# Reading a Nanobody Interface on a Nif11 Domain Protein

## The target and its site

The target was a Nif11 domain-containing protein from the marine cyanobacterium *Prochlorococcus*; the sequence used may be one domain of it.

Target sequence: MANQLGQFIRKSKSDASLKAQLKSNCADVVAIAKAHGFVITEEDLNDFEESSKAFIDRTIKSIGMGDPEETMKRYQVYNLVLSAWIRQKTKPIQL

The binder was a nanobody, a single antibody domain that meets its target mainly through three loops, CDR1, CDR2 and CDR3.

Starting nanobody: DVQLVESGGGVVQPGGSLRLSCVASGYSVSSLDMGWYRQAPGKEREKVAHIYRVGNTNYADSAKGRFTISRDESKNTVYLQMNSLRPEDTAAYYCRAYHPFLFSRYWGQGTLVTVSS

Residues are numbered sequentially along each chain. Every structure and every verdict on binding below was computed by a model; nothing was measured.

In the starting model, CDR2 and CDR3 covered target helices joined by a loop, Gly64 to Asp67. This surface mixed greasy residues (Ile56, Ile60, Met65, Pro68, Met72, Ile86) with acidic ones (Asp57, Asp67, Glu69). Each variant below was built on the best design so far, called the parent. Try to predict each result from the chemistry before reading on.

## The CDR3 arginine and the edge of CDR2

The first variant carried one mutation, arginine 96 to isoleucine, and was less likely to bind than the parent, by the model. The binder's Arg96 had formed salt bridges with target Asp67 and Glu69. With isoleucine there, the model gave no trustworthy placement. A likely reason is that an uncharged side chain cannot pair with two acids. The parent stayed as it was.

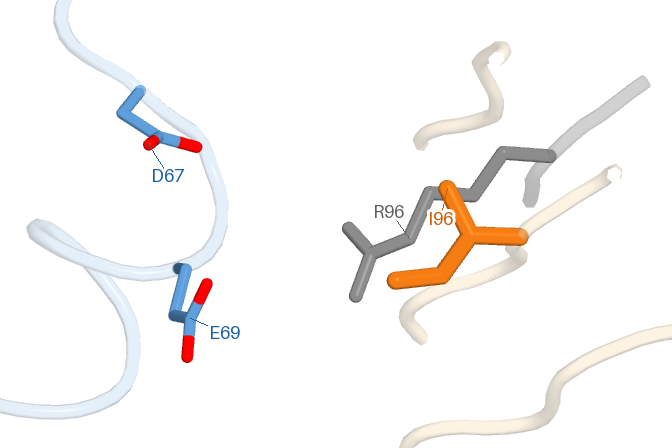
Close-up of arginine 96 to isoleucine, with the old side chain in gray, the new one in orange, and target residues Asp67 and Glu69 in blue. In every panel, a dashed line is a polar contact in that particular model; the description keeps to bonds found in a majority of the models.

Next came valine 54 to proline in CDR2, which the calculation rated about level with the parent. Val54 had packed against target Asp57 and Lys61; Pro54 kept both contacts and added Ile60. Both side chains are small and nonpolar, which probably explains the similar result. The mutation was not carried forward.

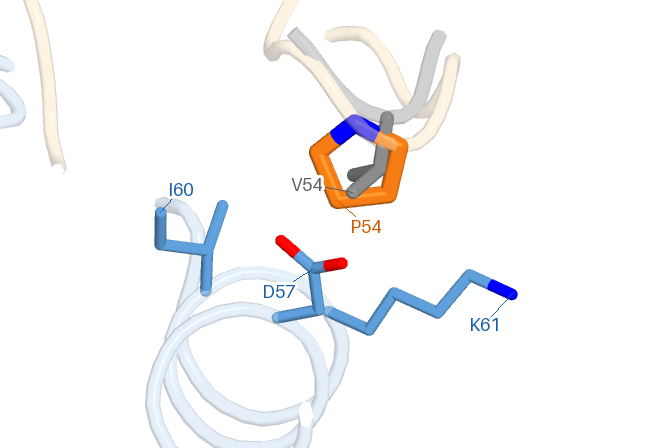
Close-up of valine 54 to proline, with target residues Asp57, Ile60 and Lys61.

## CDR1 and the aromatic residues of CDR3

A triple variant combined glycine 26 to arginine, arginine 53 to asparagine and tyrosine 98 to valine. It was disfavored by the calculation relative to the parent, which was kept. Gly26 had only grazed target Ile93, but Arg53 had formed a salt bridge with Asp57, and Tyr98 had packed on Pro68, Glu69 and Met72. None of the replacements was placed reliably. Loss of the charge at 53 may have contributed, though the three effects cannot be separated.

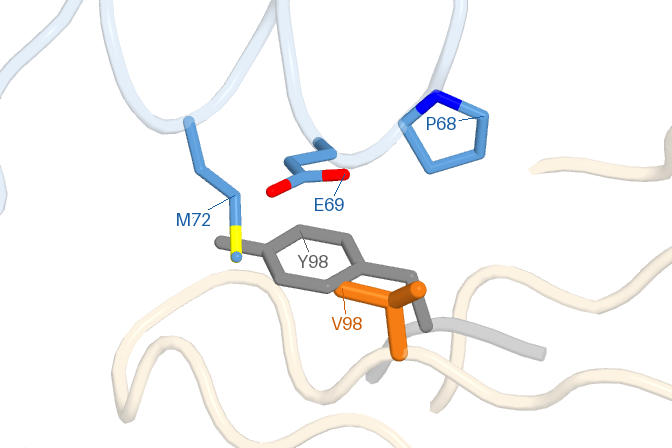
Close-up of tyrosine 98 to valine, with target residues Pro68, Glu69 and Met72.

Another triple changed glycine 26 to aspartate, phenylalanine 101 to arginine and phenylalanine 103 to methionine. By the model it was less likely to bind than the unchanged parent. Phe101 had packed on target Lys53, Ile56 and Ile86, and Phe103 on Met72, Tyr78 and Ser83. The new contacts could not be modelled with confidence. Arginine 101 would bring positive charge near Lys53, a plausible handicap, but the mutations came together.

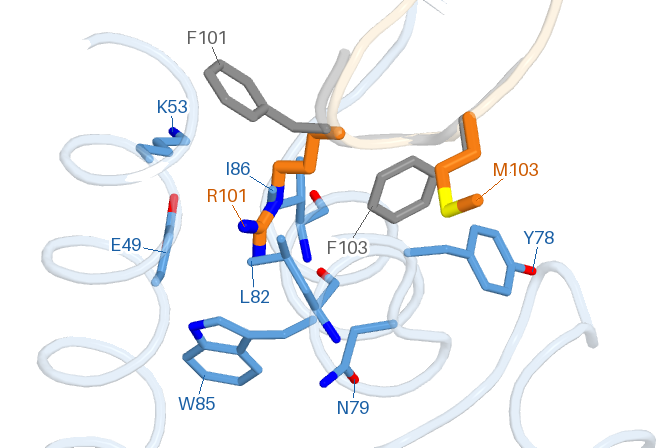
Close-up of phenylalanine 101 to arginine and phenylalanine 103 to methionine, laid onto the earlier design's pose, with target residues including Lys53, Tyr78 and Ile86.

Tyrosine 27 to histidine, tyrosine 98 to methionine and arginine 105 to glutamate were then tried together, and the calculation disfavored them against the same parent. Tyr27 had made only slight contact with target Pro92, while Arg105 had packed on Glu69 and formed a salt bridge with it. The variant had no dependable pose. Glutamate 105 would set like charges near each other, which probably did not help; the shares of the other two are unknown.

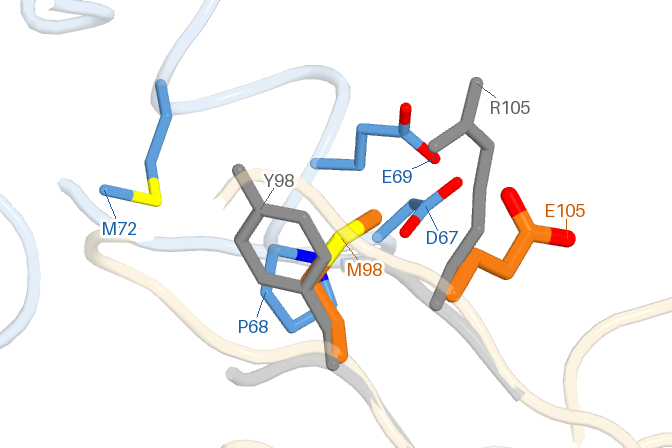
Close-up of tyrosine 98 to methionine and arginine 105 to glutamate, laid onto the earlier design's pose, with target residues Asp67, Pro68, Glu69 and Met72.

The following variant joined glycine 26 to proline, tyrosine 52 to valine and tyrosine 98 to lysine. It too was less likely to bind than the parent, by the model, and was set aside. Tyr52 had packed on target Ile60, Met65 and Pro68, with side-chain hydrogen bonds to the backbone of Met65 and Gly66. All three new residues lacked a reliable placement. Lysine 98 gives up the aromatic ring that had rested on Pro68 and Met72, one possible cause among three changes.

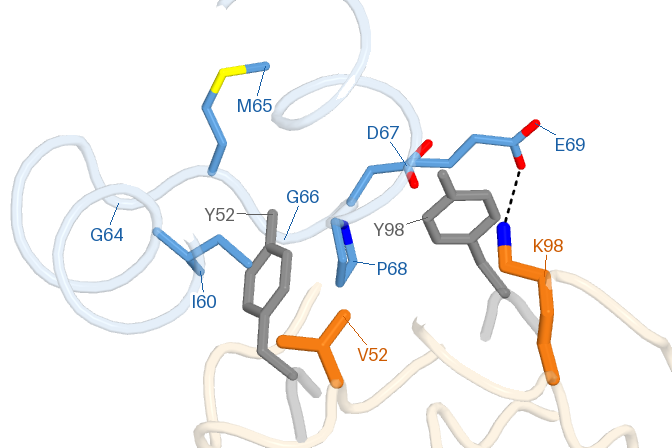
Close-up of tyrosine 52 to valine and tyrosine 98 to lysine, with target residues including Ile60, Met65, Gly66 and Pro68.

## The CDR2 loop and its neighbors

Tyrosine 52 to tryptophan, arginine 53 to proline and asparagine 58 to tyrosine made up the next variant, which the calculation disfavored; the parent was retained. Asn58 had lightly touched target Met65 and Gly66. No confident contacts emerged for the new residues. Proline 53 cannot carry the charge that had paired with Asp57, so that loss may have mattered, alongside two larger aromatic side chains of uncertain effect.

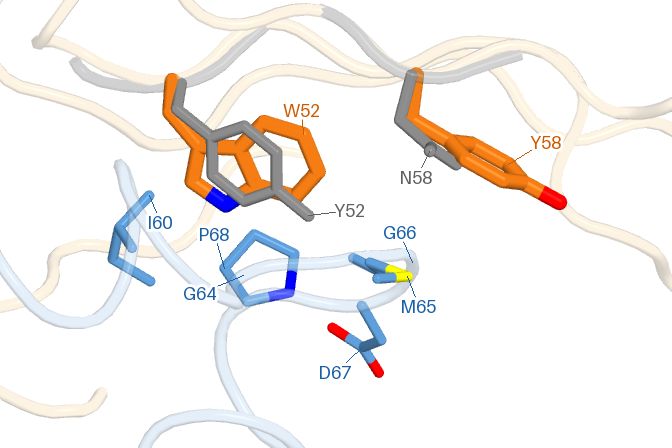
Close-up of tyrosine 52 to tryptophan and asparagine 58 to tyrosine, laid onto the earlier design's pose, with target residues including Ile60, Met65 and Pro68.

Aspartate 33 to glycine was paired with arginine 96 to lysine, and the pair was less likely to bind than the parent, by the model. Asp33 had packed on target Pro68, and Arg96 had bridged Asp67 and Glu69. Lysine keeps the positive charge, so charge alone does not account for the drop, and the pose was too uncertain to say more. Neither mutation was kept.

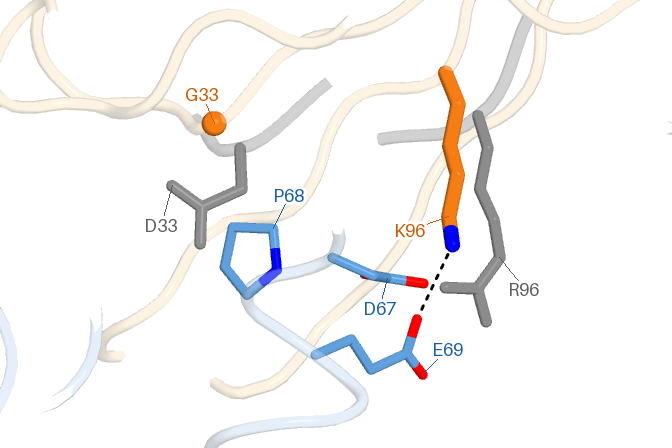
Close-up of aspartate 33 to glycine and arginine 96 to lysine, with target residues Asp67, Pro68 and Glu69.

Valine 54 to histidine, tested alone, came out roughly even with the parent in the calculation. His54 still packed on target Asp57 and Lys61 and gained a hydrogen bond to Asp57, while the binder's Phe103 also reached Ile56. These extra contacts brought no clear predicted gain, and the contacts do not say why. The parent remained in place.

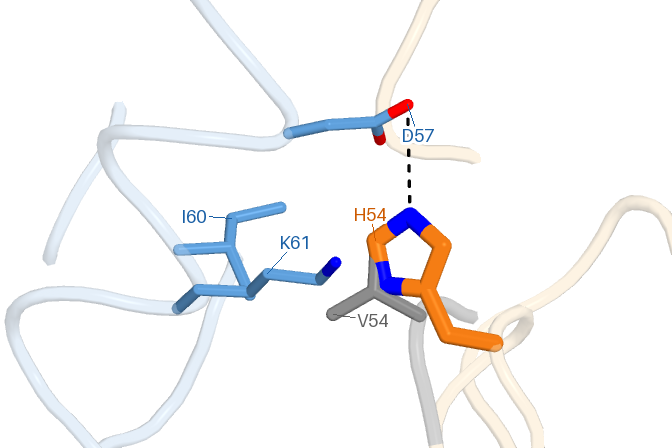
Close-up of valine 54 to histidine, with target residues Asp57, Ile60 and Lys61.

A further triple, tyrosine 52 to phenylalanine, arginine 53 to serine and phenylalanine 103 to alanine, was disfavored by the calculation and not adopted. In the parent these positions had covered the Gly64 to Pro68 region, Asp57, and the Met72 and Tyr78 patch, respectively. The variant's own contacts were not resolved. Alanine 103 is far smaller than phenylalanine and would cover less greasy surface, a likely but unisolated part of the loss.

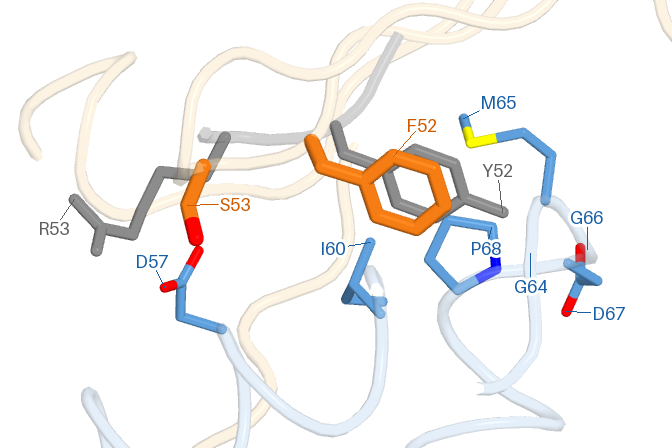
Close-up of tyrosine 52 to phenylalanine and arginine 53 to serine, with target residues including Asp57, Ile60, Met65 and Pro68.

Tyrosine 27 to glutamate, arginine 53 to lysine and leucine 102 to proline followed. By the model, this variant was less likely to bind than the parent, which again stood. Leu102 had packed on target Ser83, Ile86 and Arg87, and no firm pose showed what proline did instead. Lysine 53 preserves the positive charge opposite Asp57, so the cause may lie elsewhere, but the combination cannot reveal where.

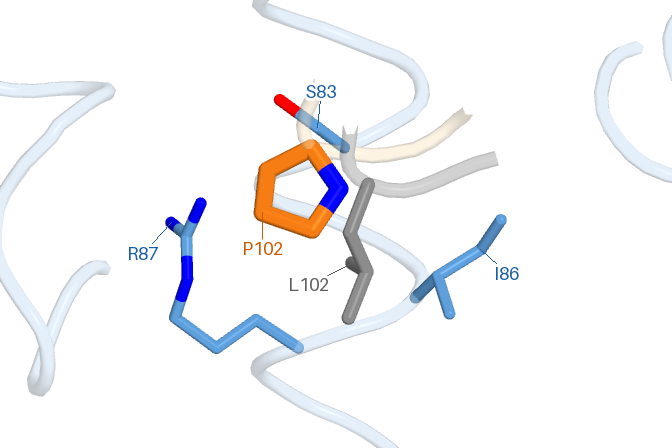
Close-up of leucine 102 to proline, laid onto the earlier design's pose, with target residues Ser83, Ile86 and Arg87.

## Position 98 and its surroundings

Arginine 53 to phenylalanine and tyrosine 98 to phenylalanine were tested as a pair, which the calculation disfavored against the parent. The placement was again unreliable. Phenylalanine 98 remains aromatic, whereas phenylalanine 53 cannot form the salt bridge with target Asp57; the latter is the more likely weakness, though not a proven one. Neither went forward.

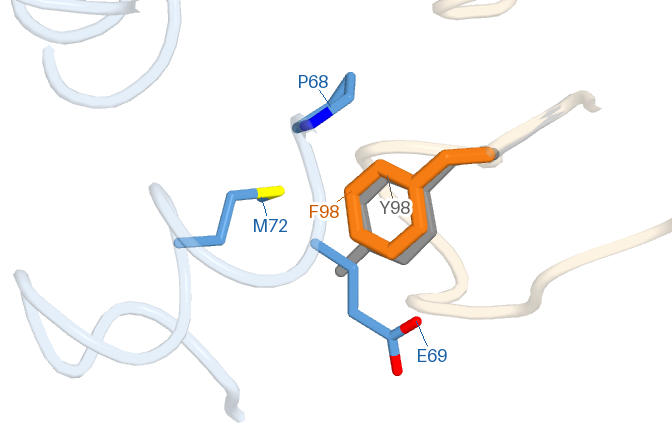
Close-up of tyrosine 98 to phenylalanine, laid onto the earlier design's pose, with target residues Pro68, Glu69 and Met72.

Glycine 26 to leucine was combined with tyrosine 98 to phenylalanine, and this variant was more likely to bind than the parent, by the model. Both mutations were carried forward. Phe98 kept the packing on target Pro68, Glu69 and Met72, as expected of another aromatic ring, while Leu26 had no steady contact. Nearby, Phe101 gained a backbone hydrogen bond to Ser83, and Phe103 gave up Ser83 for Glu69 and Lys73. Credit cannot be divided between the two mutations.

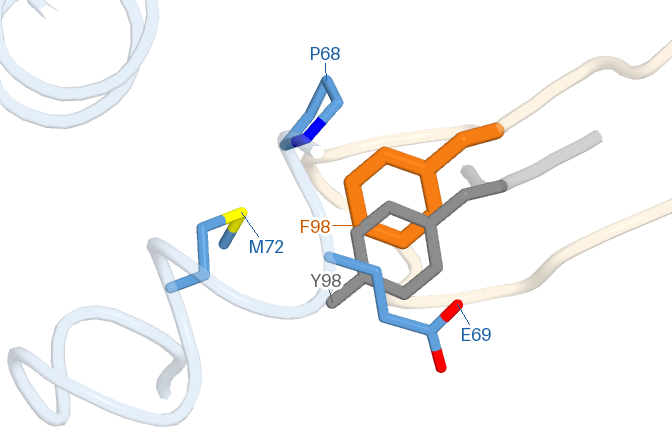
Close-up of tyrosine 98 to phenylalanine, with target residues Pro68, Glu69 and Met72.

On this new parent, phenylalanine 98 to glutamine was tried alone and was strongly disfavored by the calculation. The packing on Pro68, Glu69 and Met72 was replaced by no credible pose. Glutamine is polar and has no ring, so it probably suits this greasy patch poorly. Phe98 was retained.

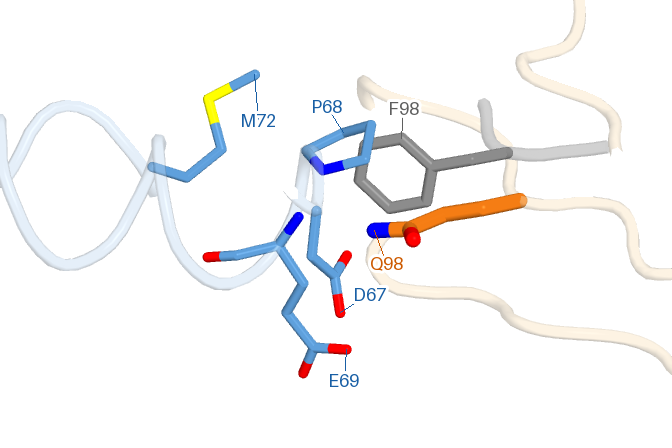
Close-up of phenylalanine 98 to glutamine, with target residues Asp67, Pro68, Glu69 and Met72.

Tyrosine 59 to lysine with leucine 102 to proline was far less likely to bind than the parent, by the model, and was dropped. Tyr59 had no steady target contact, whereas Leu102 packed on Ser83, Ile86 and Arg87. Losing leucine's greasy bulk may have hurt, but lysine 59 could also have contributed.

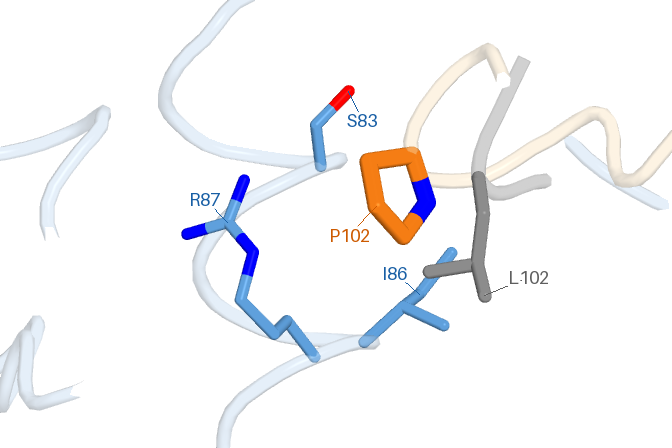
Close-up of leucine 102 to proline, with target residues Ser83, Ile86 and Arg87.

## Position 52, facing the glycine loop

Tyrosine 52 to valine, now on its own, was strongly favored by the calculation and became part of the parent. Here Tyr52 had packed on target Ile60 and Pro68, with a side-chain hydrogen bond to the backbone of Gly64; Val52 kept only Ile60. The binder's His50, however, took up a hydrogen bond to the Gly64 backbone and packed on Ile63 and Met65, while leaving Pro68. The smaller side chain may have made room for histidine, though the contacts do not fully explain so large a predicted gain.

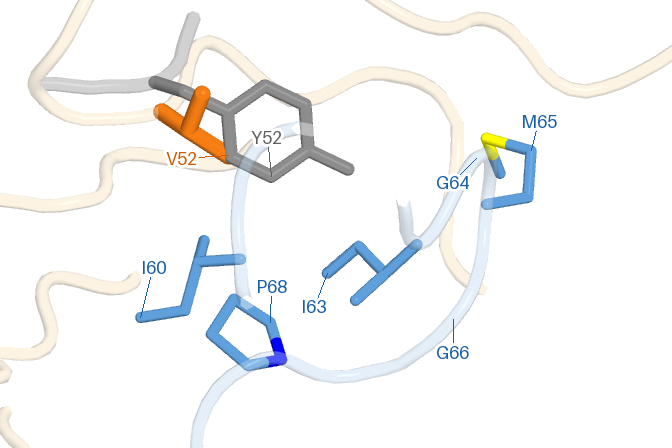
Close-up of tyrosine 52 to valine, with target residues Ile60, Ile63, Gly64, Met65, Gly66 and Pro68.

Asparagine 56 to aspartate and leucine 102 to serine were introduced together, and the calculation strongly disfavored them; the parent held. Asn56 had packed on target Lys61, where a negative charge might have been expected to fit. Serine 102 is small and polar, a poorer match for Ile86 than leucine, so it is the likelier culprit, but the pair was never separated.

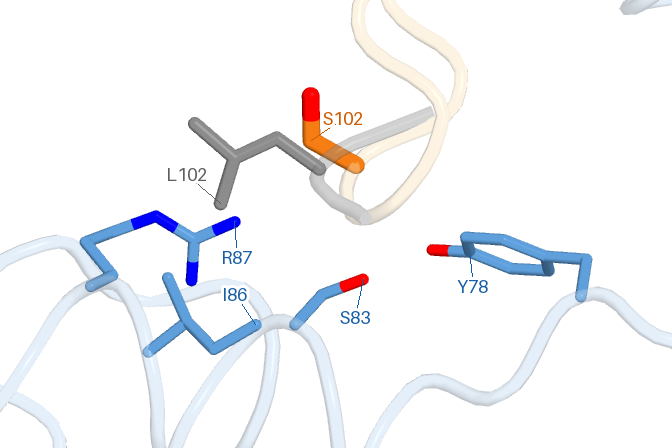
Close-up of leucine 102 to serine, laid onto the earlier design's pose, with target residues Tyr78, Ser83, Ile86 and Arg87.

Leucine 26 to isoleucine, serine 28 to lysine and valine 52 to arginine formed another triple, which was more likely to bind than its parent, by the model. All three were carried forward. Ile26 kept Leu26's packing on target Pro92 and backbone hydrogen bond with Ile93, and Lys28 now packed on Ile93. Arg52 packed on Ile60 and Ile63 and made side-chain hydrogen bonds to the backbone of Gly64 and Gly66. Arginine's long, polar side chain plausibly suits that loop, although Asp33, His50 and Val54 each lost a contact and the three mutations share the credit.

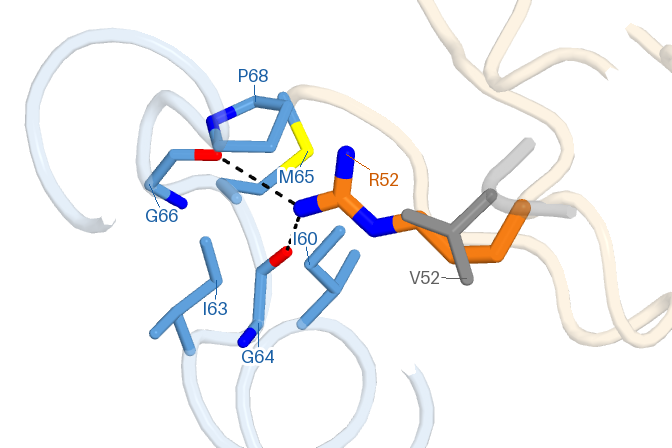
Close-up of valine 52 to arginine, with target residues Ile60, Ile63, Gly64, Met65, Gly66 and Pro68.

This was the overall best design, predicted to bind far better than the start. It differed by isoleucine 26, lysine 28, arginine 52 and phenylalanine 98.

Final nanobody: DVQLVESGGGVVQPGGSLRLSCVASIYKVSSLDMGWYRQAPGKEREKVAHIRRVGNTNYADSAKGRFTISRDESKNTVYLQMNSLRPEDTAAYYCRAFHPFLFSRYWGQGTLVTVSS

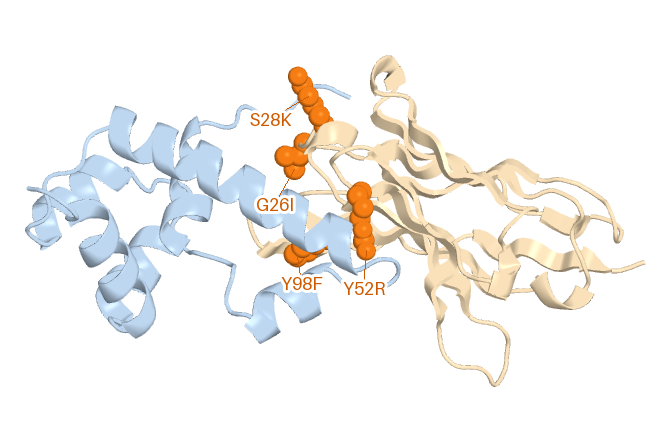
The whole final complex, with the target in pale blue, the binder in pale orange, and the side chains that differ from the start as orange spheres.

## What this target wants from a binder

The predictions favor an aromatic residue at binder position 98, against target Pro68, Glu69 and Met72. Glutamine failed there alone; valine, methionine and lysine failed only in company. Nearby, they favor arginine at 96 for Asp67 and Glu69, since isoleucine alone was worse. Arginine at 105 also faces Glu69, and glutamate there is best avoided, though it was tested only in a group.

The greasy patch around Ile56, Met72 and Ile86 appears to want phenylalanine at 101 and 103 and leucine at 102. Every replacement there lost, but always alongside other mutations. The same doubt covers arginine 53, the partner of Asp57: five substitutes, even lysine, appeared only in losing combinations.

Position 52 depends on context. Valine gave a large predicted gain alone, after losing in an earlier group, and arginine then did well with two other changes. Position 54 looked tolerant, with proline and histidine both near neutral. In CDR1, isoleucine 26 and lysine 28 are reasonable choices beside Pro92 and Ile93, but neither was tested alone. Overall, the predictions favor matching rings and greasy side chains to the greasy patches and positive charges to the acids, and avoiding small or polar replacements where the packing is greasy.